The target was RelE/StbE from Actinomycetota, an mRNA interferase of the kind found in bacterial toxin-antitoxin systems.

Target sequence: MSLPLRWHDDVPADLRRVRERFGAEAFEQARQVITSLPGDPLLGDWLTDHPGTGDLSTCRKVKSGPDEIAPDGTNLGPALRLVYRLLPSNTDVQQVEVLCIAPRRDLIAYAVAAARLQ

Starting design, a 94-residue minibinder: QEEEDDDDEDGEESKEFYKIYQEVMKVLKERREEFIKKGLSPKEMFEEYTKDIKKIVEKKVEEEGLPEEEGEDILRAMKEVAKREVKEIERELQ

Predicted complex (target, then binder):
Amino acid sequence: MSLPLRWHDDVPADLRRVRERFGAEAFEQARQVITSLPGDPLLGDWLTDHPGTGDLSTCRKVKSGPDEIAPDGTNLGPALRLVYRLLPSNTDVQQVEVLCIAPRRDLIAYAVAAARLQ
Amino acid sequence: QEEEDDDDEDGEESKEFYKIYQEVMKVLKERREEFIKKGLSPKEMFEEYTKDIKKIVEKKVEEEGLPEEEGEDILRAMKEVAKREVKEIERELQ
């Protein structure tokens, strides 16, 4: 069954930044994740409360985008995180809300998501 | 044999970002009463907060020699936090 989907007003801008900085393939991957969530709402990994970002315990994340390679050649894995939540809760799922798509580094994606939760 | 699969919380990055976040939150709290007393609009409040946040982020970028792109990402994230604060002030004033 397909759940209602909504997204924070600034998610379209997030997607434009993904296209500009990571390319069309990364943009399409993020878009595919968003469109798949209504039919697979538990796709993402559950998040916790973090001191530097705020309480994301109602949220989940999906890894996306191209791998990030450290200066020493280490593969750090997918560069982006898509953060979403299930409304009203993870145990009573009636709607999916995408909060942001942003870089994982420096906890950027998580800080943005926490700020958008209000 | 522990896997670090779900370790988005890199120790060094988390610690430094947390310091920036804490400094930003302090500024937001310190200046909100001033803005309300002065009758600033939401746009004016956001502009003032953005000036404060830029100083904080630019200092960190300079001290750590951060890449320009990383500094831009941090600034954007902290501006989201400022937007939230302005919305909260608006709700209080209704």

The site ran from the target's Arg104–Leu107 loop along its C-terminal helix, flanked by Arg17 and Arg21 on one side and His50, Lys61 and Arg81 on the other. The binder met it with an acidic N-terminal loop and its first and third helices. All structures here were predicted, and the binding outcomes were computed from their interfaces rather than measured. Each mutant was built on and compared with the best design so far, the incumbent.

## Mutant 1

The replacements were Glu69→Gln, Glu70→Tyr and Arg84→Lys. Glu69 had formed a salt bridge with target Arg21, Glu70 had lain against target Arg105 and Asp106, and Arg84 against target Ala115 and Gln118. The predicted effect on binding was strongly unfavorable. No reliable pose emerged, so contacts could not explain it.

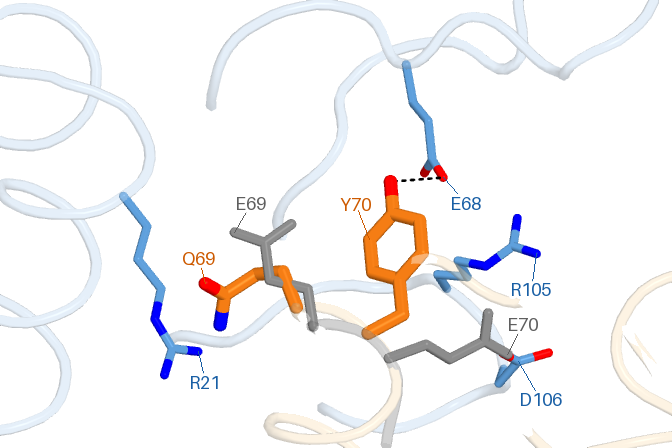
Glu70→Tyr and Glu69→Gln near target Arg21, Arg105 and Asp106, with old side chains gray, new ones orange and target residues blue. In every panel, a dashed line is a polar contact in that particular model; only those that persist from model to model count as bonds in the text.

## Mutant 2

This set combined Ser14→Asn, Glu70→Arg and Lys87→Arg. Ser14 had touched target Leu107, Glu70 had sat close to the like-charged target Asp106, and Lys87 had no steady partner. The mutant outperformed the starting design in the prediction and became the incumbent.

Asn14 stayed on Leu107. Arg70 made a salt bridge with Asp106, despite neighboring target Arg105, while binder Glu13 lost contact with Asp106. Arg87 hydrogen-bonded to the target backbone at Ala115 and Gln118. Relieving repulsion and gripping the helix end both plausibly helped, though neither was tested alone.

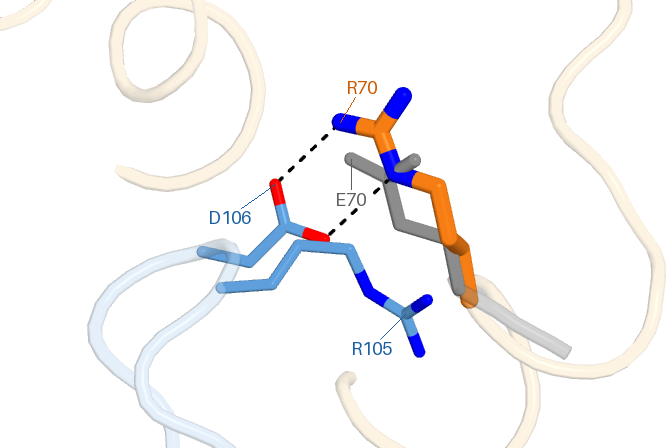
Glu70→Arg beside target Arg105 and Asp106.

## Mutant 3

Next came Asp8→Glu, Glu9→Ser and Arg84→Gln. On the target, Asp8 had touched Arg104 and hydrogen-bonded to Tyr110, Glu9 had hydrogen-bonded to His50, and Arg84 had rested on Ala115 and Gln118. Afterward, predicted affinity was much lower.

The pose shifted: Glu8 reached toward target Leu47 and Thr48, Ser9 kept only glancing contacts, and Gln84 lay on target Ala115 and Arg116. The longer acid may have fitted poorly where aspartate had sat.

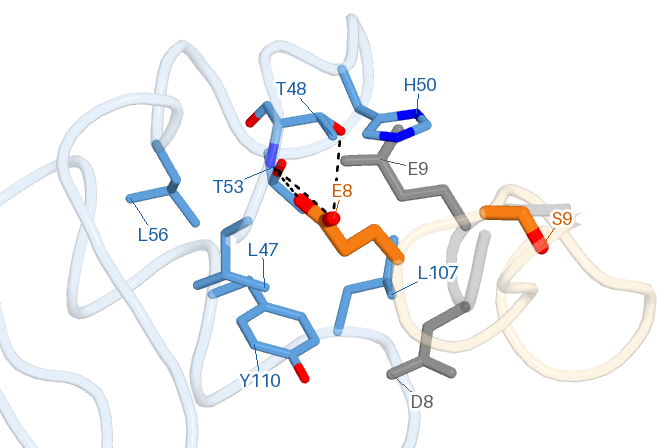
Asp8→Glu and Glu9→Ser among target Leu47, Thr48, His50 and Tyr110.

## Mutant 4

Glu2→Asp and Val81→Leu changed a residue with no steady contact and one that grazed target Ala115. The pair was predicted to weaken binding.

Neither gained a partner, but the binder's loop rearranged, with Asp7 replacing Asp8 on target Tyr110. The mutated residues' own contacts did not explain the decline.

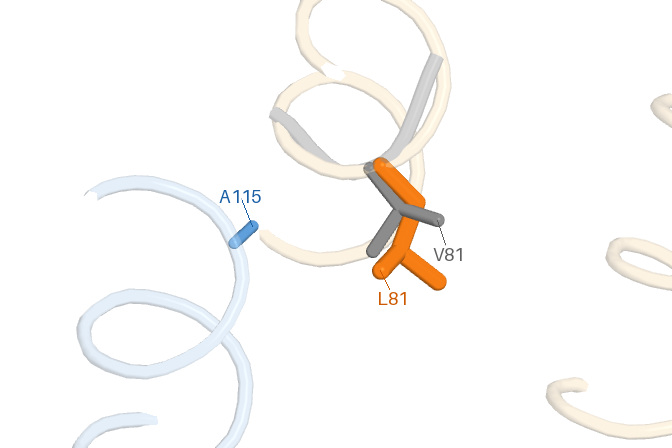
Val81→Leu next to target Ala115.

## Mutant 5

Here Asp73→Glu accompanied Arg84→Lys. Asp73 had bridged target Arg21 and Arg105 while touching target Ile108, and Arg84 had lain on target Ala115 and Gln118. According to the prediction, the binder became worse at holding the target.

Lys84 kept the same partners, whereas Glu73 lost the Arg105 salt bridge. The shorter acid probably sat better between the arginines.

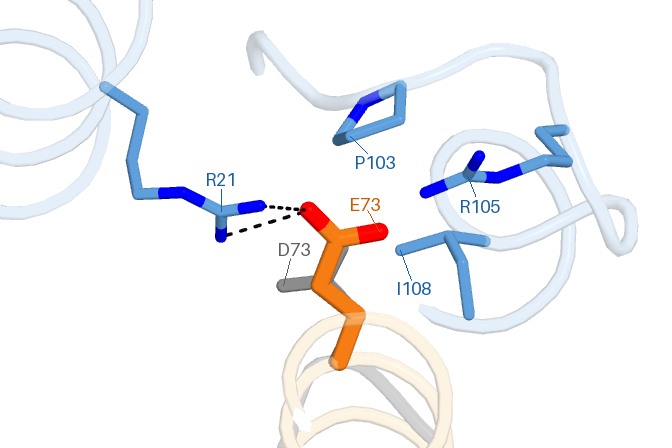
Asp73→Glu with target Arg21, Arg105 and Ile108.

## Mutant 6

The replacements were Tyr21→Trp and Glu80→Leu. Tyr21 had covered target Gly52 and Thr53, hydrogen-bonding to the latter's backbone. Glu80 had touched target Val112 and paired with target Arg116, near the like-charged target Asp10. Predicted affinity fell sharply.

Trp21 bonded to the Gly52 backbone instead. Leu80 kept Val112 but could not form the salt bridge, a likely cost, although the bulkier tryptophan may have contributed.

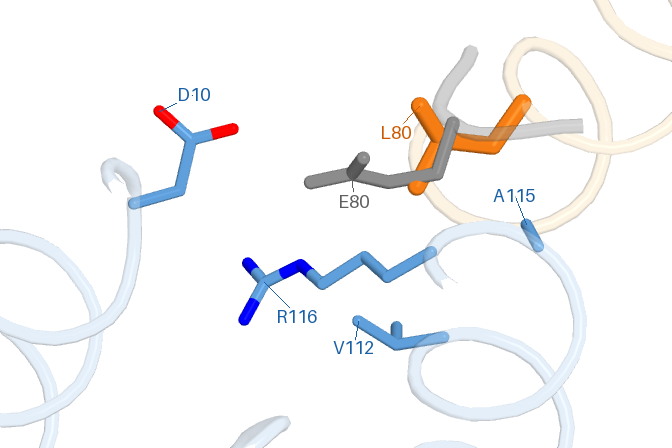
Glu80→Leu with target Asp10, Val112 and Arg116.

## Mutant 7

Glu9→Ser and Glu80→Ala shortened the acids that had engaged target His50 and target Val112 and Arg116, respectively. The modelled effect on binding was unfavorable.

Ser9 only brushed target His50 and Leu107, and Ala80 only target Ala115. Both side chains seemed too short to reach their old partners properly, and neither offered a charge.

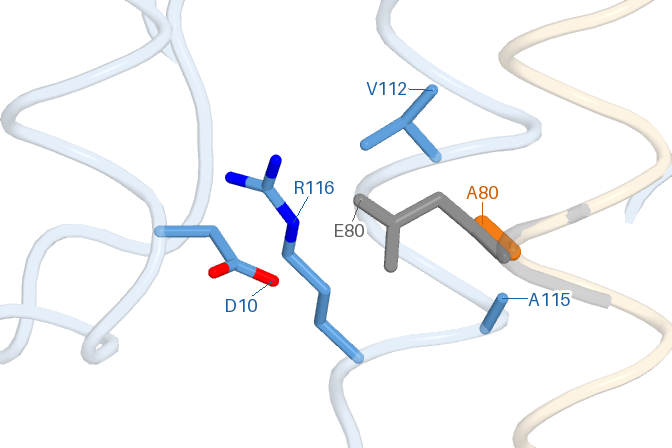
Glu80→Ala near target Val112, Ala115 and Arg116.

## Mutant 8

This mutant carried Glu2→Asp, Glu13→His and Ala77→Glu. Glu2 had no steady partner, Glu13 had paired with target Arg104, and Ala77 had sat against target Ile108. It was predicted to underperform the incumbent by a wide margin.

The model found no dependable pose. Pushing a charge against isoleucine was one plausible cause, and losing the Arg104 salt bridge another.

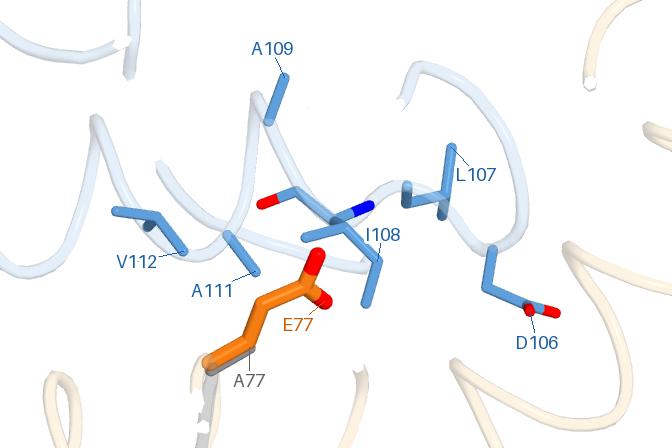
Ala77→Glu, laid onto the earlier design's pose, near target Ile108, Ala111 and Val112.

## Mutant 9

The set was Asp6→Glu, Glu9→Asp and Arg84→Leu. On the target, Asp6 had grazed His50, Glu9 had hydrogen-bonded to it, and Arg84 had touched Ala115 and Gln118. With these changes, computed affinity was far lower.

Glu6 moved to target Leu47 and Thr48, and Leu84 kept only Gln118. Asp9 paired with target Lys61 and Arg81 and displaced binder Asp8 from target Arg104 and Tyr110. The loop had apparently slipped out of register, so its new salt bridges came at the price of existing contacts.

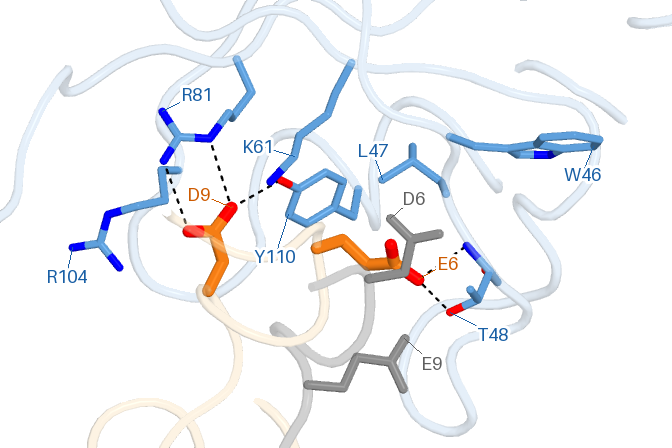
Glu9→Asp and Asp6→Glu, with the old binder laid onto the new pose, near target Thr48, Lys61, Arg81 and Tyr110.

## Mutant 10

Asp8→Met and Ala77→Ile replaced the acid on target Arg104 and Tyr110 and the small residue against target Ile108. Together they were predicted to weaken binding greatly.

No trustworthy pose remained. Methionine likely suited that basic patch poorly, and isoleucine may have crowded Ile108, but the effects could not be separated.

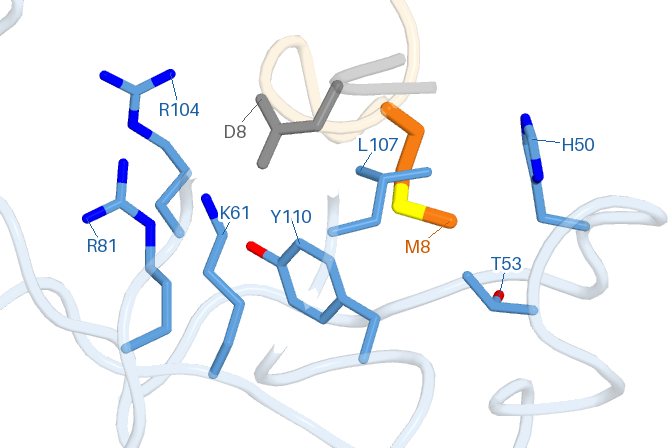
Asp8→Met near target Lys61, Arg81, Arg104 and Tyr110.

## Mutant 11

Glu3→Leu came with Glu9→Pro. Glu3 had no steady contact, while Glu9 had hydrogen-bonded to target His50. The model judged this binder worse at holding the target.

Leu3 gained a backbone hydrogen bond to target Thr48. Pro9 touched His50 without bonding to it, and binder Asp8 left target Tyr110, perhaps because proline constrained the loop.

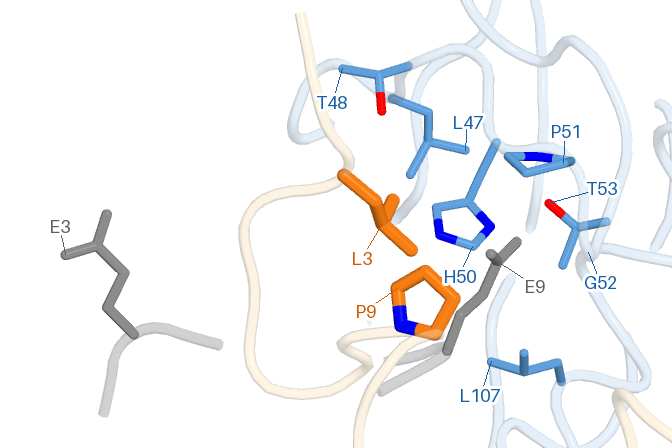
Glu9→Pro and Glu3→Leu near target Thr48 and His50.

## Mutant 12

The replacements were Tyr18→His, Asp73→Pro and Glu80→Asn. On the target, Tyr18 had touched Gly52, Asp73 had paired with Arg21 and Arg105, and Glu80 with Arg116. Predicted affinity dropped steeply.

No credible pose was found. Removing both acids and putting proline inside a helix could each have been costly.

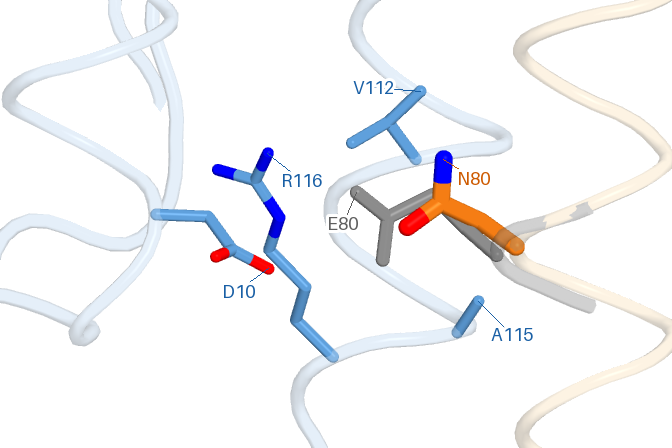
Glu80→Asn with target Asp10, Val112 and Arg116.

## Mutant 13

This pair was Asp5→Gln and Phe17→Met. Asp5 had grazed target Lys61, and Phe17 had rested on target Asp106, Leu107 and Ala111. The predicted effect on binding was favorable, and this mutant became the incumbent.

Gln5 brushed target Trp46 and Thr48, while Met17 kept Asp106 and Leu107. Binder Glu9 gained a backbone hydrogen bond to target His50 and contact with target Tyr110. A better-seated loop may have mattered, or methionine's flexibility, since neither new side chain added substantial contacts.

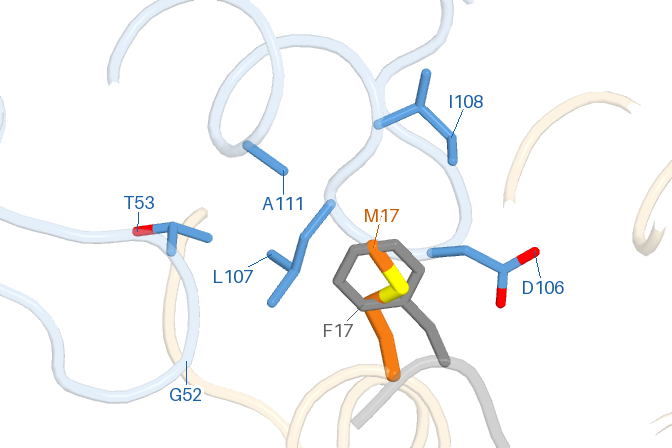
Phe17→Met against target Asp106, Leu107 and Ala111.

## Mutant 14

Next were Asp8→Tyr, Tyr18→Met and Arg70→Lys. In the new incumbent, Asp8 had bridged target Lys61 and Arg81 besides engaging target Arg104 and Tyr110. Tyr18 had touched target Pro51 and Gly52, and Arg70 had paired with target Asp106. The mutant underperformed the incumbent in the prediction.

Met18 kept Gly52, and Lys70 kept the salt bridge. Tyr8 lay on target His50, Leu107 and Tyr110, leaving binder Asp7 to pair with Arg81. Losing the charge at position 8 seemed the likeliest cost.

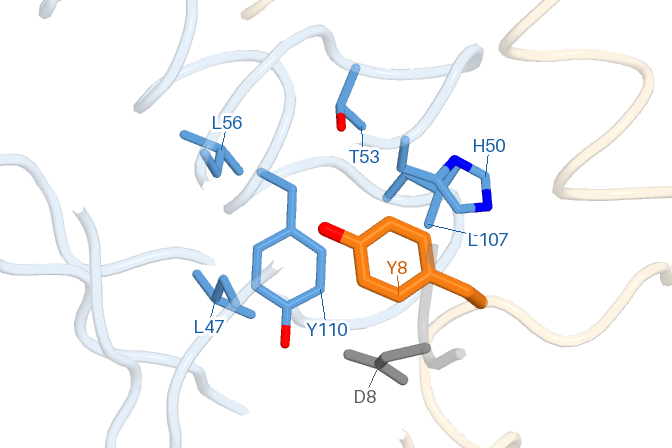
Asp8→Tyr, with the old binder laid onto the new pose, near target His50, Leu107 and Tyr110.

## Mutant 15

This set combined Met78→Gln, Arg84→Gln and Arg87→Leu. Met78 had grazed target Ala111, and the arginines had hydrogen-bonded to the target backbone at Ala114, Ala115 and Gln118. Afterward, expected affinity was much lower.

Gln78 and Leu87 had no steady partners, and Gln84 held only Gln118. A helix's C-terminal end exposes carbonyl oxygens, which long, positive hydrogen-bond donors probably served better.

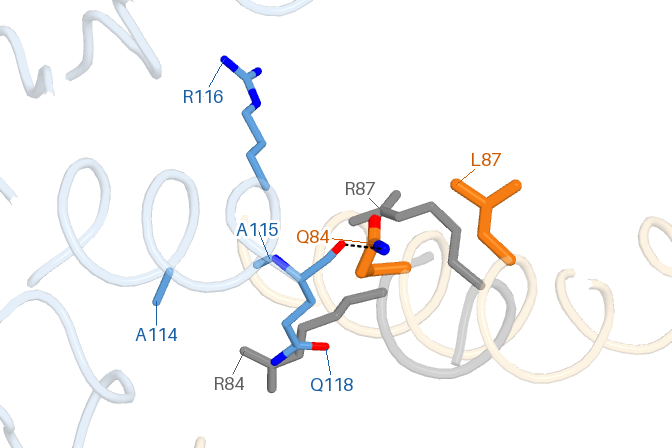
Arg84→Gln and Arg87→Leu by target Ala114, Ala115 and Gln118.

## Mutant 16

The replacements were Asp6→Pro, Asp8→Glu and Tyr21→Pro. On the target, Asp6 had paired with Lys61, Asp8 with Lys61 and Arg81, and Tyr21 had covered Pro51 through Thr53. The set was predicted to weaken binding severely.

The pose shifted. Pro6 touched target Thr48, Glu8 had no steady contact, and Pro21 lay on target Leu107 without the old hydrogen bond. Proline may have distorted the first helix while the loop lost its anchor.

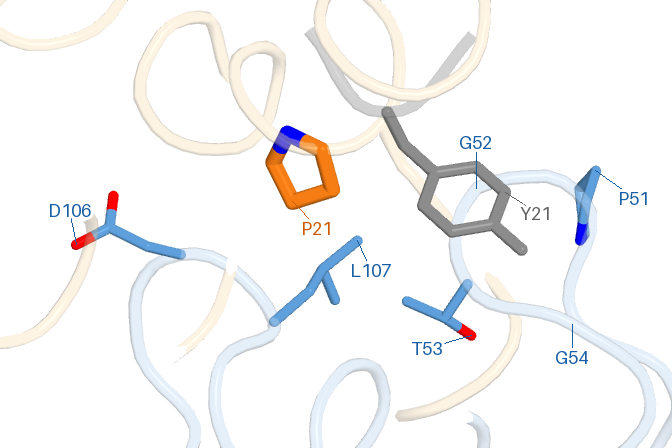
Tyr21→Pro near target Gly52, Thr53 and Leu107.

## Mutant 17

This mutant carried Tyr18→Leu, Tyr21→His and Arg76→Met. Both tyrosines had touched target Pro51 and Gly52, with Tyr21 bonding to the target's Thr53 backbone. Arg76 had faced the like-charged target Arg17 and Arg21. According to the prediction, the binder became better at holding the target, and it replaced the incumbent.

Leu18 contacted target Gly52 and Leu107, His21 hydrogen-bonded to the Gly52 backbone, and Met76 lay on target Arg17 and Val112. Less repulsion and added nonpolar contact were plausible reasons, though no replacement was isolated.

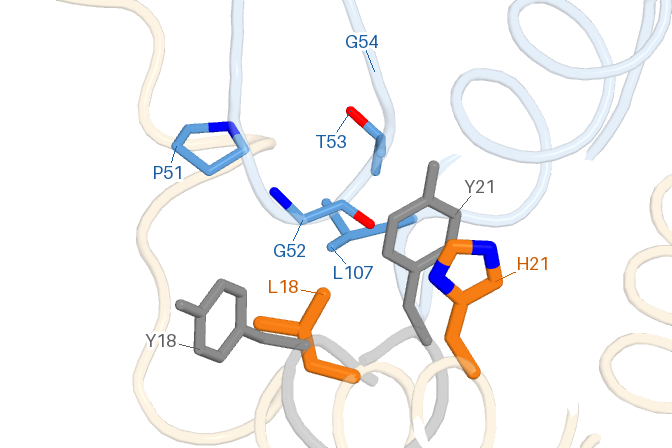
Tyr21→His and Tyr18→Leu by target Pro51, Gly52 and Leu107.

## What the target wanted

Mutant 17 was the best overall, with a confidently modelled interface and far better predicted binding than the start. It carried Asp5→Gln, Ser14→Asn, Phe17→Met, Tyr18→Leu, Tyr21→His, Glu70→Arg, Arg76→Met and Lys87→Arg.

Final sequence: QEEEQDDDEDGEENKEMLKIHQEVMKVLKERREEFIKKGLSPKEMFEEYTKDIKKIVEKKVEEEGLPEERGEDILMAMKEVAKREVREIERELQ

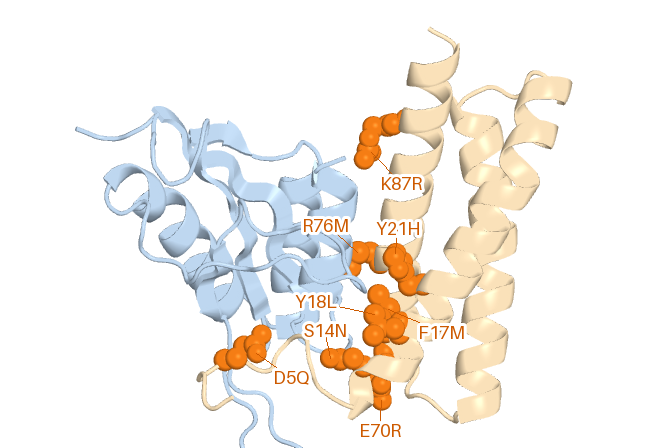
The final complex, with the target pale blue, the binder pale orange and side chains that differ from the start as orange spheres.

Although replacements always came in groups, the predictions favored a consistent pattern. In the binder's loop, they favored Asp8 against target Lys61, Arg81, Arg104 and Tyr110, with Glu9 on target His50. In the first helix, they favored medium-sized nonpolar residues at 17 and 18 by target Asp106 and Leu107, and a compact hydrogen-bond donor at 21 for target Gly52.

Along the third helix, they favored acids at 69 and 73 for target Arg21 and at 80 for target Arg116, but arginine at 70 for target Asp106. Uncharged Met76 and small Ala77 suited target Val112 and Ile108, while arginines at 84 and 87 held the end of the target's helix.

The predictions disfavored sets that removed or resized the acids at 8, 9, 73 or 80, enlarged Ala77, replaced Arg84 or introduced proline at the interface. Even swapping aspartate and glutamate was no safe bet, probably because this site needed the right reach as well as the right charge.